# Nanobody mutations against a bacterial DUF1778 domain protein

The site on this bacterial DUF1778 domain-containing protein posed a mixed chemical problem. Its helices and a neighbouring strand presented aliphatic and aromatic side chains among acids, lysines and glutamines. A binder had to cover the hydrophobic surface without stranding polar groups away from water or a partner. All structures and outcomes described here were computed, and none came from a binding measurement.

Target sequence: MDNKTKIIAAYGVKEGKGKALVFEADLANKEDADFATDLEAVSATKPQNLQEFITRLVEVQKMPKQ

Starting nanobody (VHH): QVQLVESGGGLVQAGGSLRLSCAASGSTISGYAMGWYRQAPGKQRDFLAVILVTGKTLYADSVKGRFTISRDNAKNTAYLQMNSLKVEDTAVYYCAAIDSDSPSIIYWGQGTQVTVSS

Predicted complex (target, then binder):
């Protein structure tokens, strides 16, 4: 019955180490899949701390989705 | 501007549970991402969990599976359910609100003490 996927987002990554944030996603659910994509996109910008991560995440979520 | 007041802290034995509440006034929380943080003496304030305006939740790895953040926009309140508490969870717990329209701005509550005894 465990159909959730654990999505790991990161901030403050230095030399392969950083802080982890966890989202449990149902990837068959479009809203969860879109959110996982947003988390990945924000992580890729290499936020240096949690405030930067959350700020960028909130901004990304305001963008229109196709 | 939103104002936040935490409640539900106290003394609890290890292995126990507590539910923290964060009551908001001055604005509805429906437009805010709501978060919980904690700070132990001599340490930096640590992120625990955030619930976004969409209802999506993110947890620090250290508390995933033990803590659950939730929100009730009708009661203008956010919650942190804390289970399987450990002595190392002893800290002042802070509620935070992040305005989705101005996400660089964080509003903080005054904090509520949680003490976990062995």

Residues were numbered sequentially along each chain, not by an antibody convention. In the starting model, the nanobody's CDR2 lay against the target's strand and the helix carrying Phe35, CDR3 followed the helical stretch from Gln51 to Lys62, and framework residues Tyr37 and Phe47 met target Leu50. A script chose the mutations, all in the nanobody. Each mutant was built from and compared with the best design so far, called the template.

## Ile105→Val

Ile105→Val ranked about level with the template. This CDR3 isoleucine had no steady target contact, and the valine only grazed target Gln51, so little depended on the missing carbon. Binder Ser104 gained a hydrogen bond to the Gln51 backbone without evident benefit. The starting design remained the template.

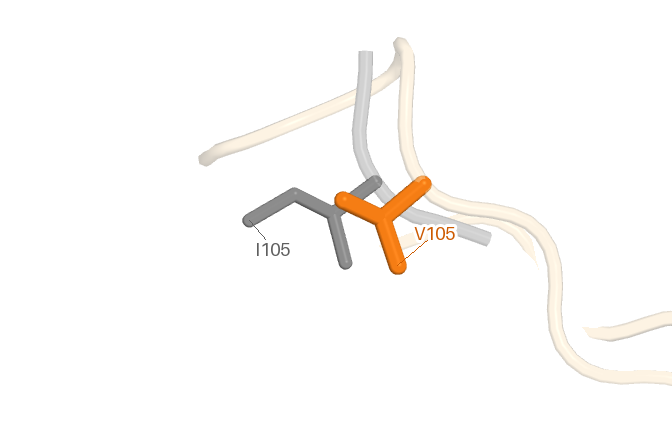
Ile105→Val, with the old side chain gray and the new one orange; target residues, blue in the close-ups, were too distant to draw here. In every panel, a dashed line is a polar contact in that particular model; the text goes by what most predictions agree on, which may be fewer bonds.

## Leu52→Ser

With Leu52→Ser, the modelled interaction got weaker. The CDR2 leucine had rested against target Phe35 and Leu57, whereas the serine mutant could not be placed with confidence, leaving no new contacts to interpret. A small hydroxyl side chain was plausibly poor cover for that hydrophobic surface. Leu52 was kept.

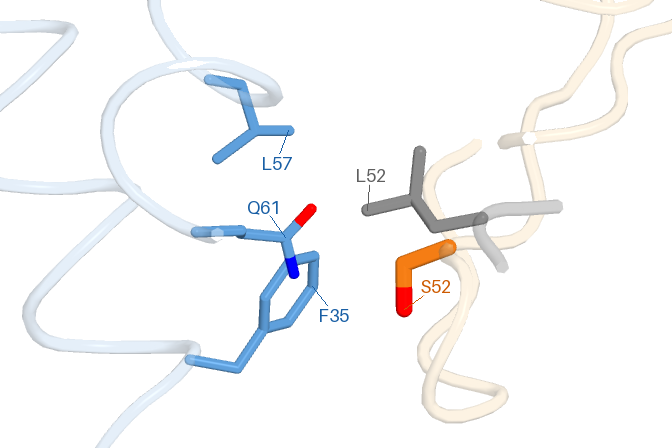
Leu52→Ser with target Phe35, Leu57 and Gln61.

## Tyr59→Trp and Ser102→Glu

Tyr59→Trp with Ser102→Glu left the ranking essentially unchanged. In CDR2, tryptophan preserved the main-chain hydrogen bond to target Val22, which needs no particular side chain. It also packed against target Val22 and Glu24, while binder Lys64 lost its Val22 contact. In CDR3, Ser102 had brushed target Lys62, but the glutamate found no steady partner. The bond from Ser104 to Gln51 appeared again. Neither mutation was retained.

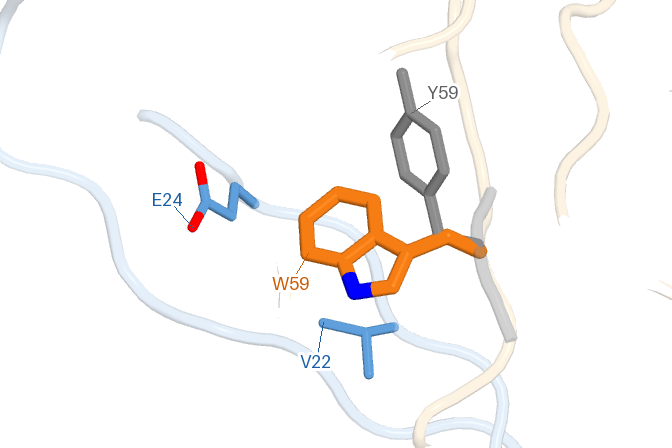
Tyr59→Trp with target Val22 and Glu24.

## Asp101→Asn

Asp101→Asn was equivalent to the template by the score. Both CDR3 side chains made only glancing contact with target Lys62, so removing the charge broke no salt bridge. Binder Pro103 lost its packing against target Glu59 at no apparent cost. The template stayed as it was.

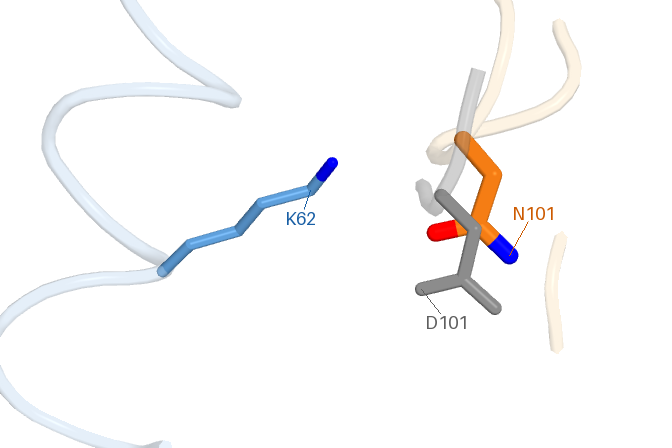
Asp101→Asn with target Lys62.

## Thr57→Ile and Ser100→Asp

The mutant carrying Thr57→Ile and Ser100→Asp ranked higher. CDR2 position 57 barely reached target Val22 and Phe23 before or after, and in CDR3, Asp100 kept the serine's hydrogen bond to the backbone of target Lys62. The contacts changed elsewhere: binder Asp101 formed a salt bridge with Lys62, Ser104 bonded to the Gln51 backbone, and Leu52 lost touch with target Leu57.

A second acid may have helped settle the loop beside the lysine, but neither mutation was tested alone, and the source of the gain was uncertain. Both entered the template.

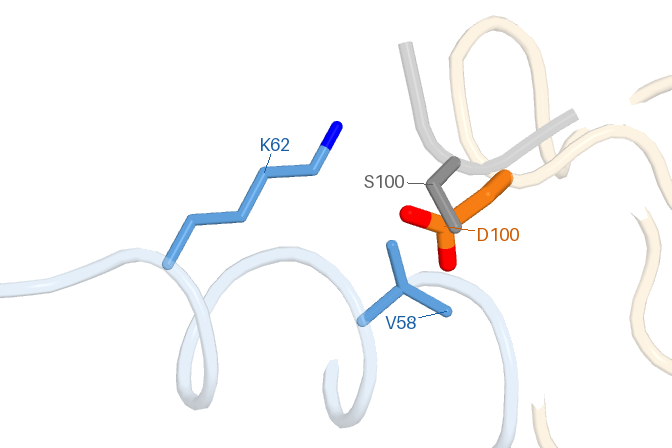
Ser100→Asp with target Val58 and Lys62.

## Ile106→Trp

Ile106→Trp made the modelled interaction stronger. The CDR3 isoleucine had packed only against target Gln51, while tryptophan also reached Leu50 and Ile54. A broad aromatic ring probably suited this helix face because it could lie over both aliphatic surface and the glutamine's methylene groups. This mutant became the template.

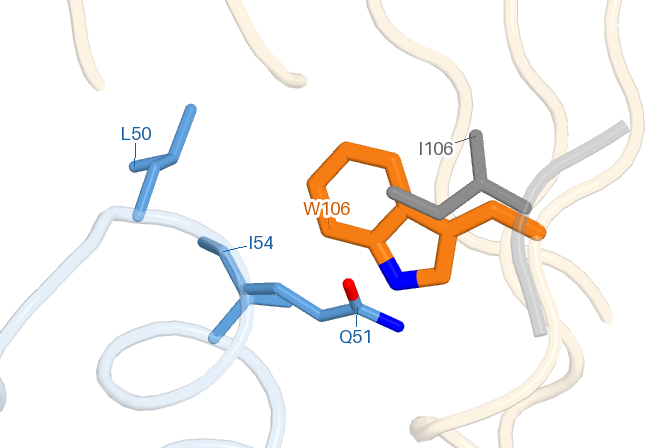
Ile106→Trp with target Leu50, Gln51 and Ile54.

## Ser104→Asp

Ser104→Asp neither raised nor lowered the ranking appreciably. Aspartate made the same hydrogen bond to the backbone of target Gln51 as serine had, and its charge found no new partner. Either short polar residue apparently served at this CDR3 position. Ser104 stayed.

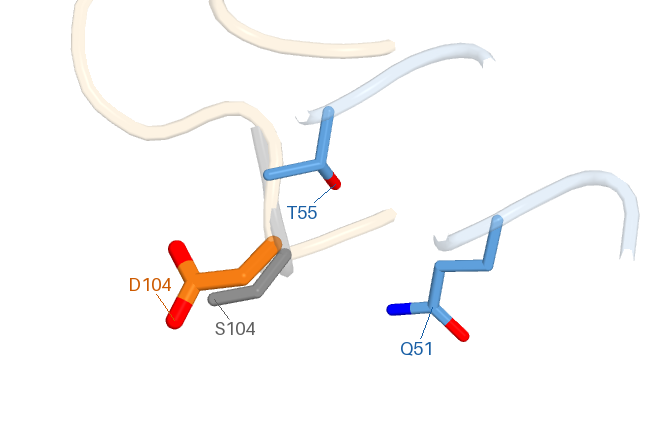
Ser104→Asp with target Gln51 and Thr55.

## Ser104→Gly and Trp106→Thr

Together, Ser104→Gly and Trp106→Thr were inferior by the score. Glycine gave up the hydrogen bond and merely skimmed target Gln51 and Thr55. Threonine made no steady contact where tryptophan had covered Leu50, Gln51 and Ile54. Losing the ring was a likely cause, given the earlier gain at position 106, but the lost bond or a more flexible CDR3 could have contributed. Both mutations were discarded.

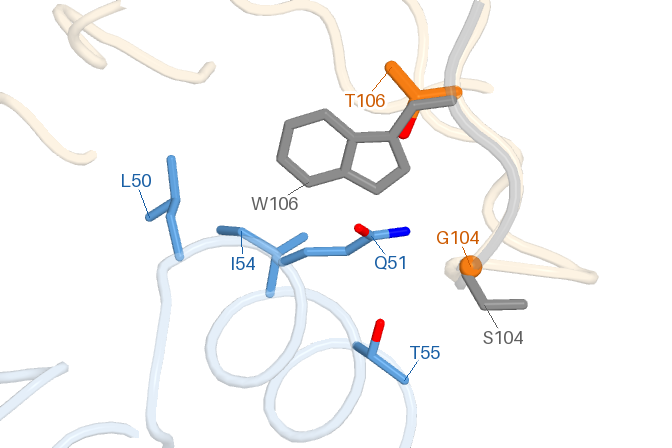
Trp106→Thr and Ser104→Gly with target Leu50, Gln51, Ile54 and Thr55.

## Val50→Ser and Leu58→Ile

The modelled interaction weakened with Val50→Ser and Leu58→Ile, both in CDR2. Serine lost the valine's marginal contact with target Ile54. Leu58 had spanned target Phe23, Phe35 and Leu39, and isoleucine, which branches closer to the backbone, held only the last two. Packing of binder Lys56 on target Asp32 and of binder Asp61 on target Ala20 did not compensate. Poorer hydrophobic fit at either position could have explained the result. The template was unchanged.

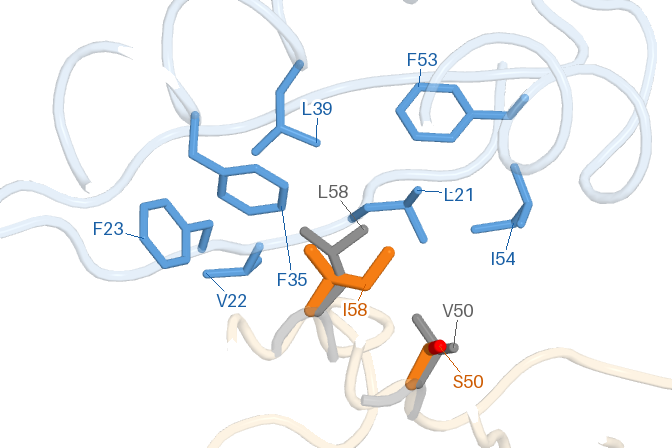
Leu58→Ile and Val50→Ser with target residues including Phe23, Phe35, Leu39 and Ile54.

## Val50→Tyr and Asp101→Arg

Val50→Tyr combined with Asp101→Arg ranked lower. Tyrosine reached further than valine, packing against target Leu50 and Ile54, but binder Leu58 lost its contact with target Phe23. Arginine replaced the salt bridge to target Lys62 with a faint contact between like charges. Crowding by the ring and charge repulsion were both possible causes, and this pair could not separate them. Neither mutation was carried forward.

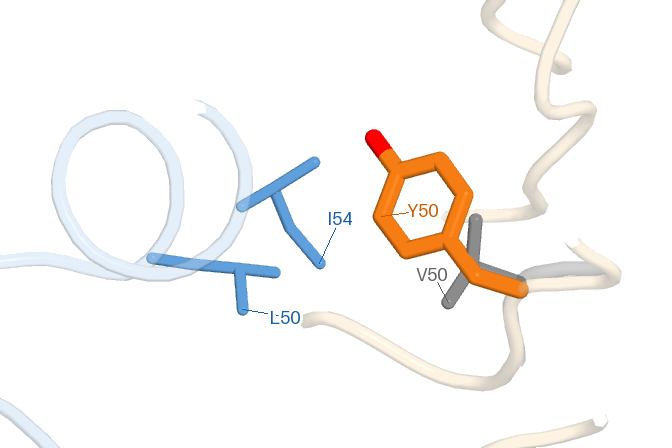
Val50→Tyr with target Leu50 and Ile54.

## Ala33→Leu

Ala33→Leu was superior by the score. The CDR1 alanine had made no steady target contact, whereas leucine extended to target Val58. The gain probably came from burying more aliphatic surface on that helix, with no other contact lost. Leu33 joined the template.

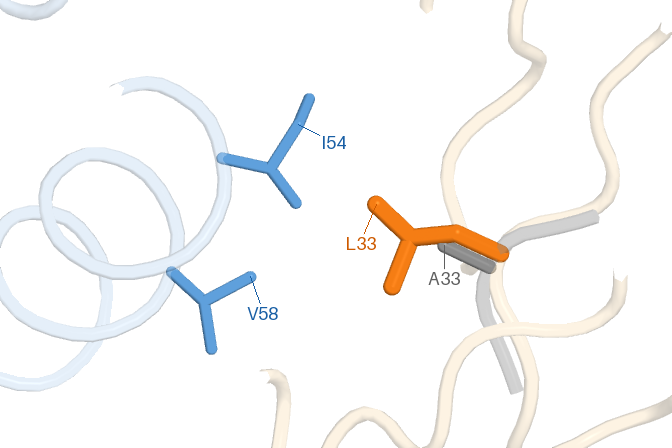
Ala33→Leu with target Ile54 and Val58.

## Leu58→Ser

Leu58→Ser ranked far lower. Serine still touched target Phe23, added Leu21 and hydrogen-bonded to the Val22 backbone, but it no longer reached Phe35 or Leu39. Binder Tyr59 lost its main-chain bond to Val22, binder Asp61 its salt bridge with target Lys6, and binder Lys56 its packing on target Glu31.

New contacts from binder Leu52 to Phe23 and from Pro103 to the target's Thr55 backbone did not make up the difference. The leucine seemed to fill a hydrophobic space between strand and helix and to keep its neighbours aligned. It was retained.

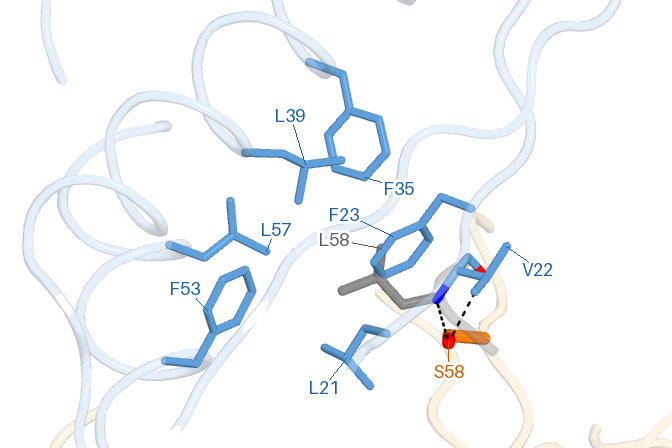
Leu58→Ser with target residues including Leu21, Val22, Phe23, Phe35 and Leu39.

## Leu58→Phe

Leu58→Phe also gave a weaker modelled interaction, though the drop was smaller than with serine. The ring kept target Leu39 and reached Leu21 and Phe53, but lost Phe23 and Phe35. Binder Asp61 gained a main-chain hydrogen bond with target Ala20. Hydrophobicity alone appeared insufficient, since only leucine had engaged Phe23, Phe35 and Leu39 together. The mutation was dropped.

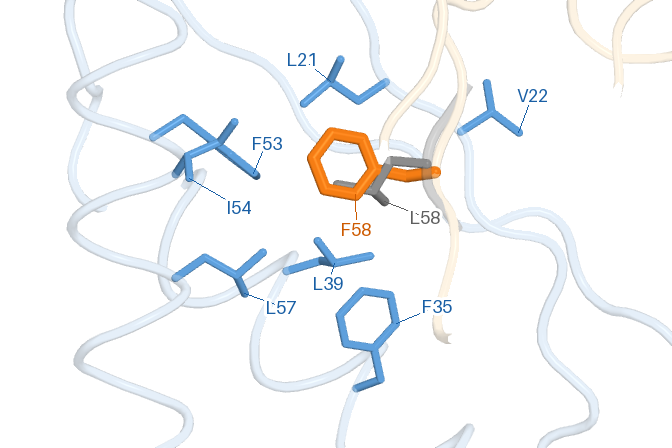
Leu58→Phe with target residues including Leu21, Phe35, Leu39 and Phe53.

## Leu52→Ile

For Leu52→Ile, the modelled interaction was about as strong as before. Both isomers packed against target Phe35. Set beside the serine result, this suggested that position 52 needed hydrophobic bulk but tolerated different branching. The template kept leucine.

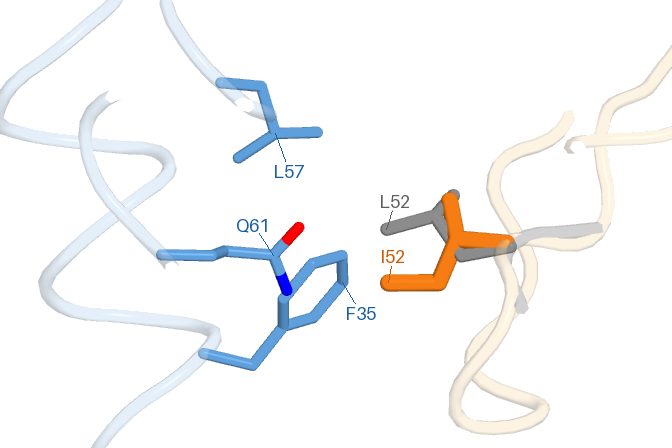
Leu52→Ile with target Phe35, Leu57 and Gln61.

## Asp101→Phe

Asp101→Phe held roughly the same rank. Phenylalanine gave up the salt bridge and scarcely touched target Lys62. The ion pair therefore looked dispensable, perhaps because water competes well for charges at an interface edge. Its loss alone was thus an unlikely explanation for the decline of the arginine-containing mutant. Asp101 remained.

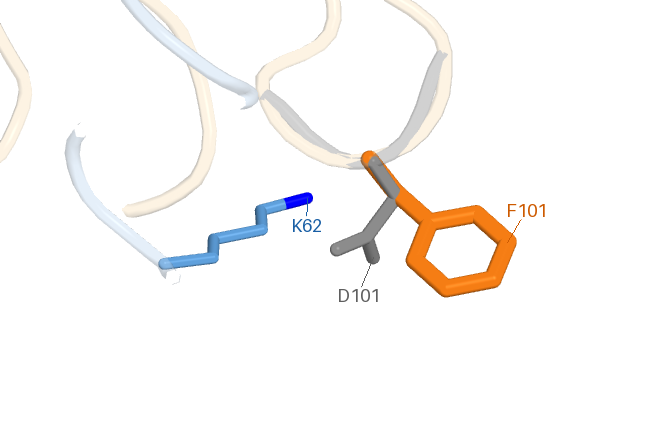
Asp101→Phe with target Lys62.

## Trp106→Tyr

Trp106→Tyr was comparable to the template by the score. Tyrosine packed on target Gln51 but not on Leu50 or Ile54, and binder Ile98 also lost Ile54. The contacts did not explain why this cost so little, as the inferior isoleucine had likewise touched only Gln51. Aromatic character may have mattered more than the particular residues reached. Trp106 was kept.

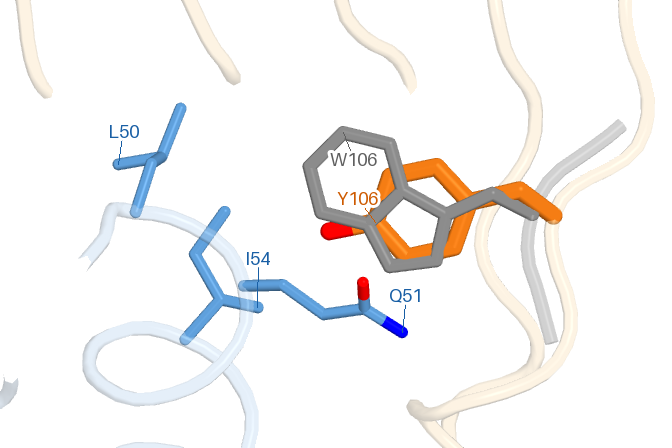
Trp106→Tyr with target Leu50, Gln51 and Ile54.

## The final design and the target's preferences

The best design carried Ala33→Leu, Thr57→Ile, Ser100→Asp and Ile106→Trp. It ranked far higher than the starting nanobody, and its interface was predicted with confidence.

Final sequence: QVQLVESGGGLVQAGGSLRLSCAASGSTISGYLMGWYRQAPGKQRDFLAVILVTGKILYADSVKGRFTISRDNAKNTAYLQMNSLKVEDTAVYYCAAIDDDSPSIWYWGQGTQVTVSS

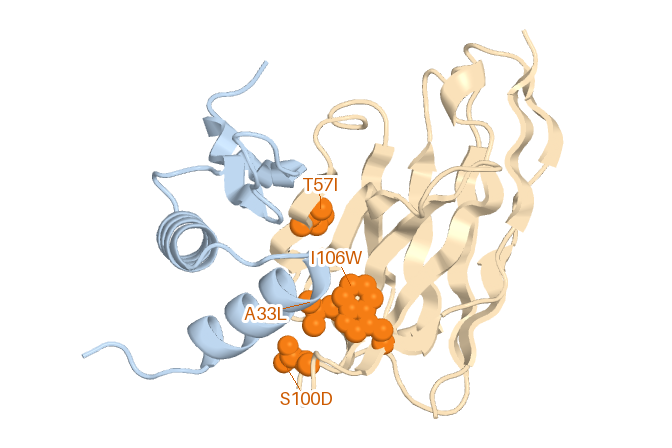
The whole final complex, with the target pale blue, the binder pale orange and side chains that differ from the start as orange spheres.

The predictions favored well-fitted hydrophobic side chains. Binder position 58 preferred leucine, spanning target Phe23, Phe35 and Leu39, while position 52 accepted leucine or isoleucine against Phe35. On the helix facing CDR3, the models favored leucine at binder position 33 against target Val58 and an aromatic residue, tryptophan or tyrosine, at 106 beside target Gln51.

Binder Tyr37, Phe47, Ile98 and Pro103 supplied further packing, and binder Lys56 and Asp61 formed salt bridges with target Glu31/Asp32 and Lys6, respectively, but none was tested by mutation. Position 59 kept its main-chain bond to target Val22 as tyrosine or tryptophan. Ile57 and Asp100 were supported only as a pair, and positions 101, 104 and 105 each tolerated some substitution.

The predictions argued against serine at 52, phenylalanine at 58 and, above all, serine at 58. They also disfavored shrinking 104 and 106 together, and both double mutants that replaced Val50, although those losses could not be assigned to a single residue.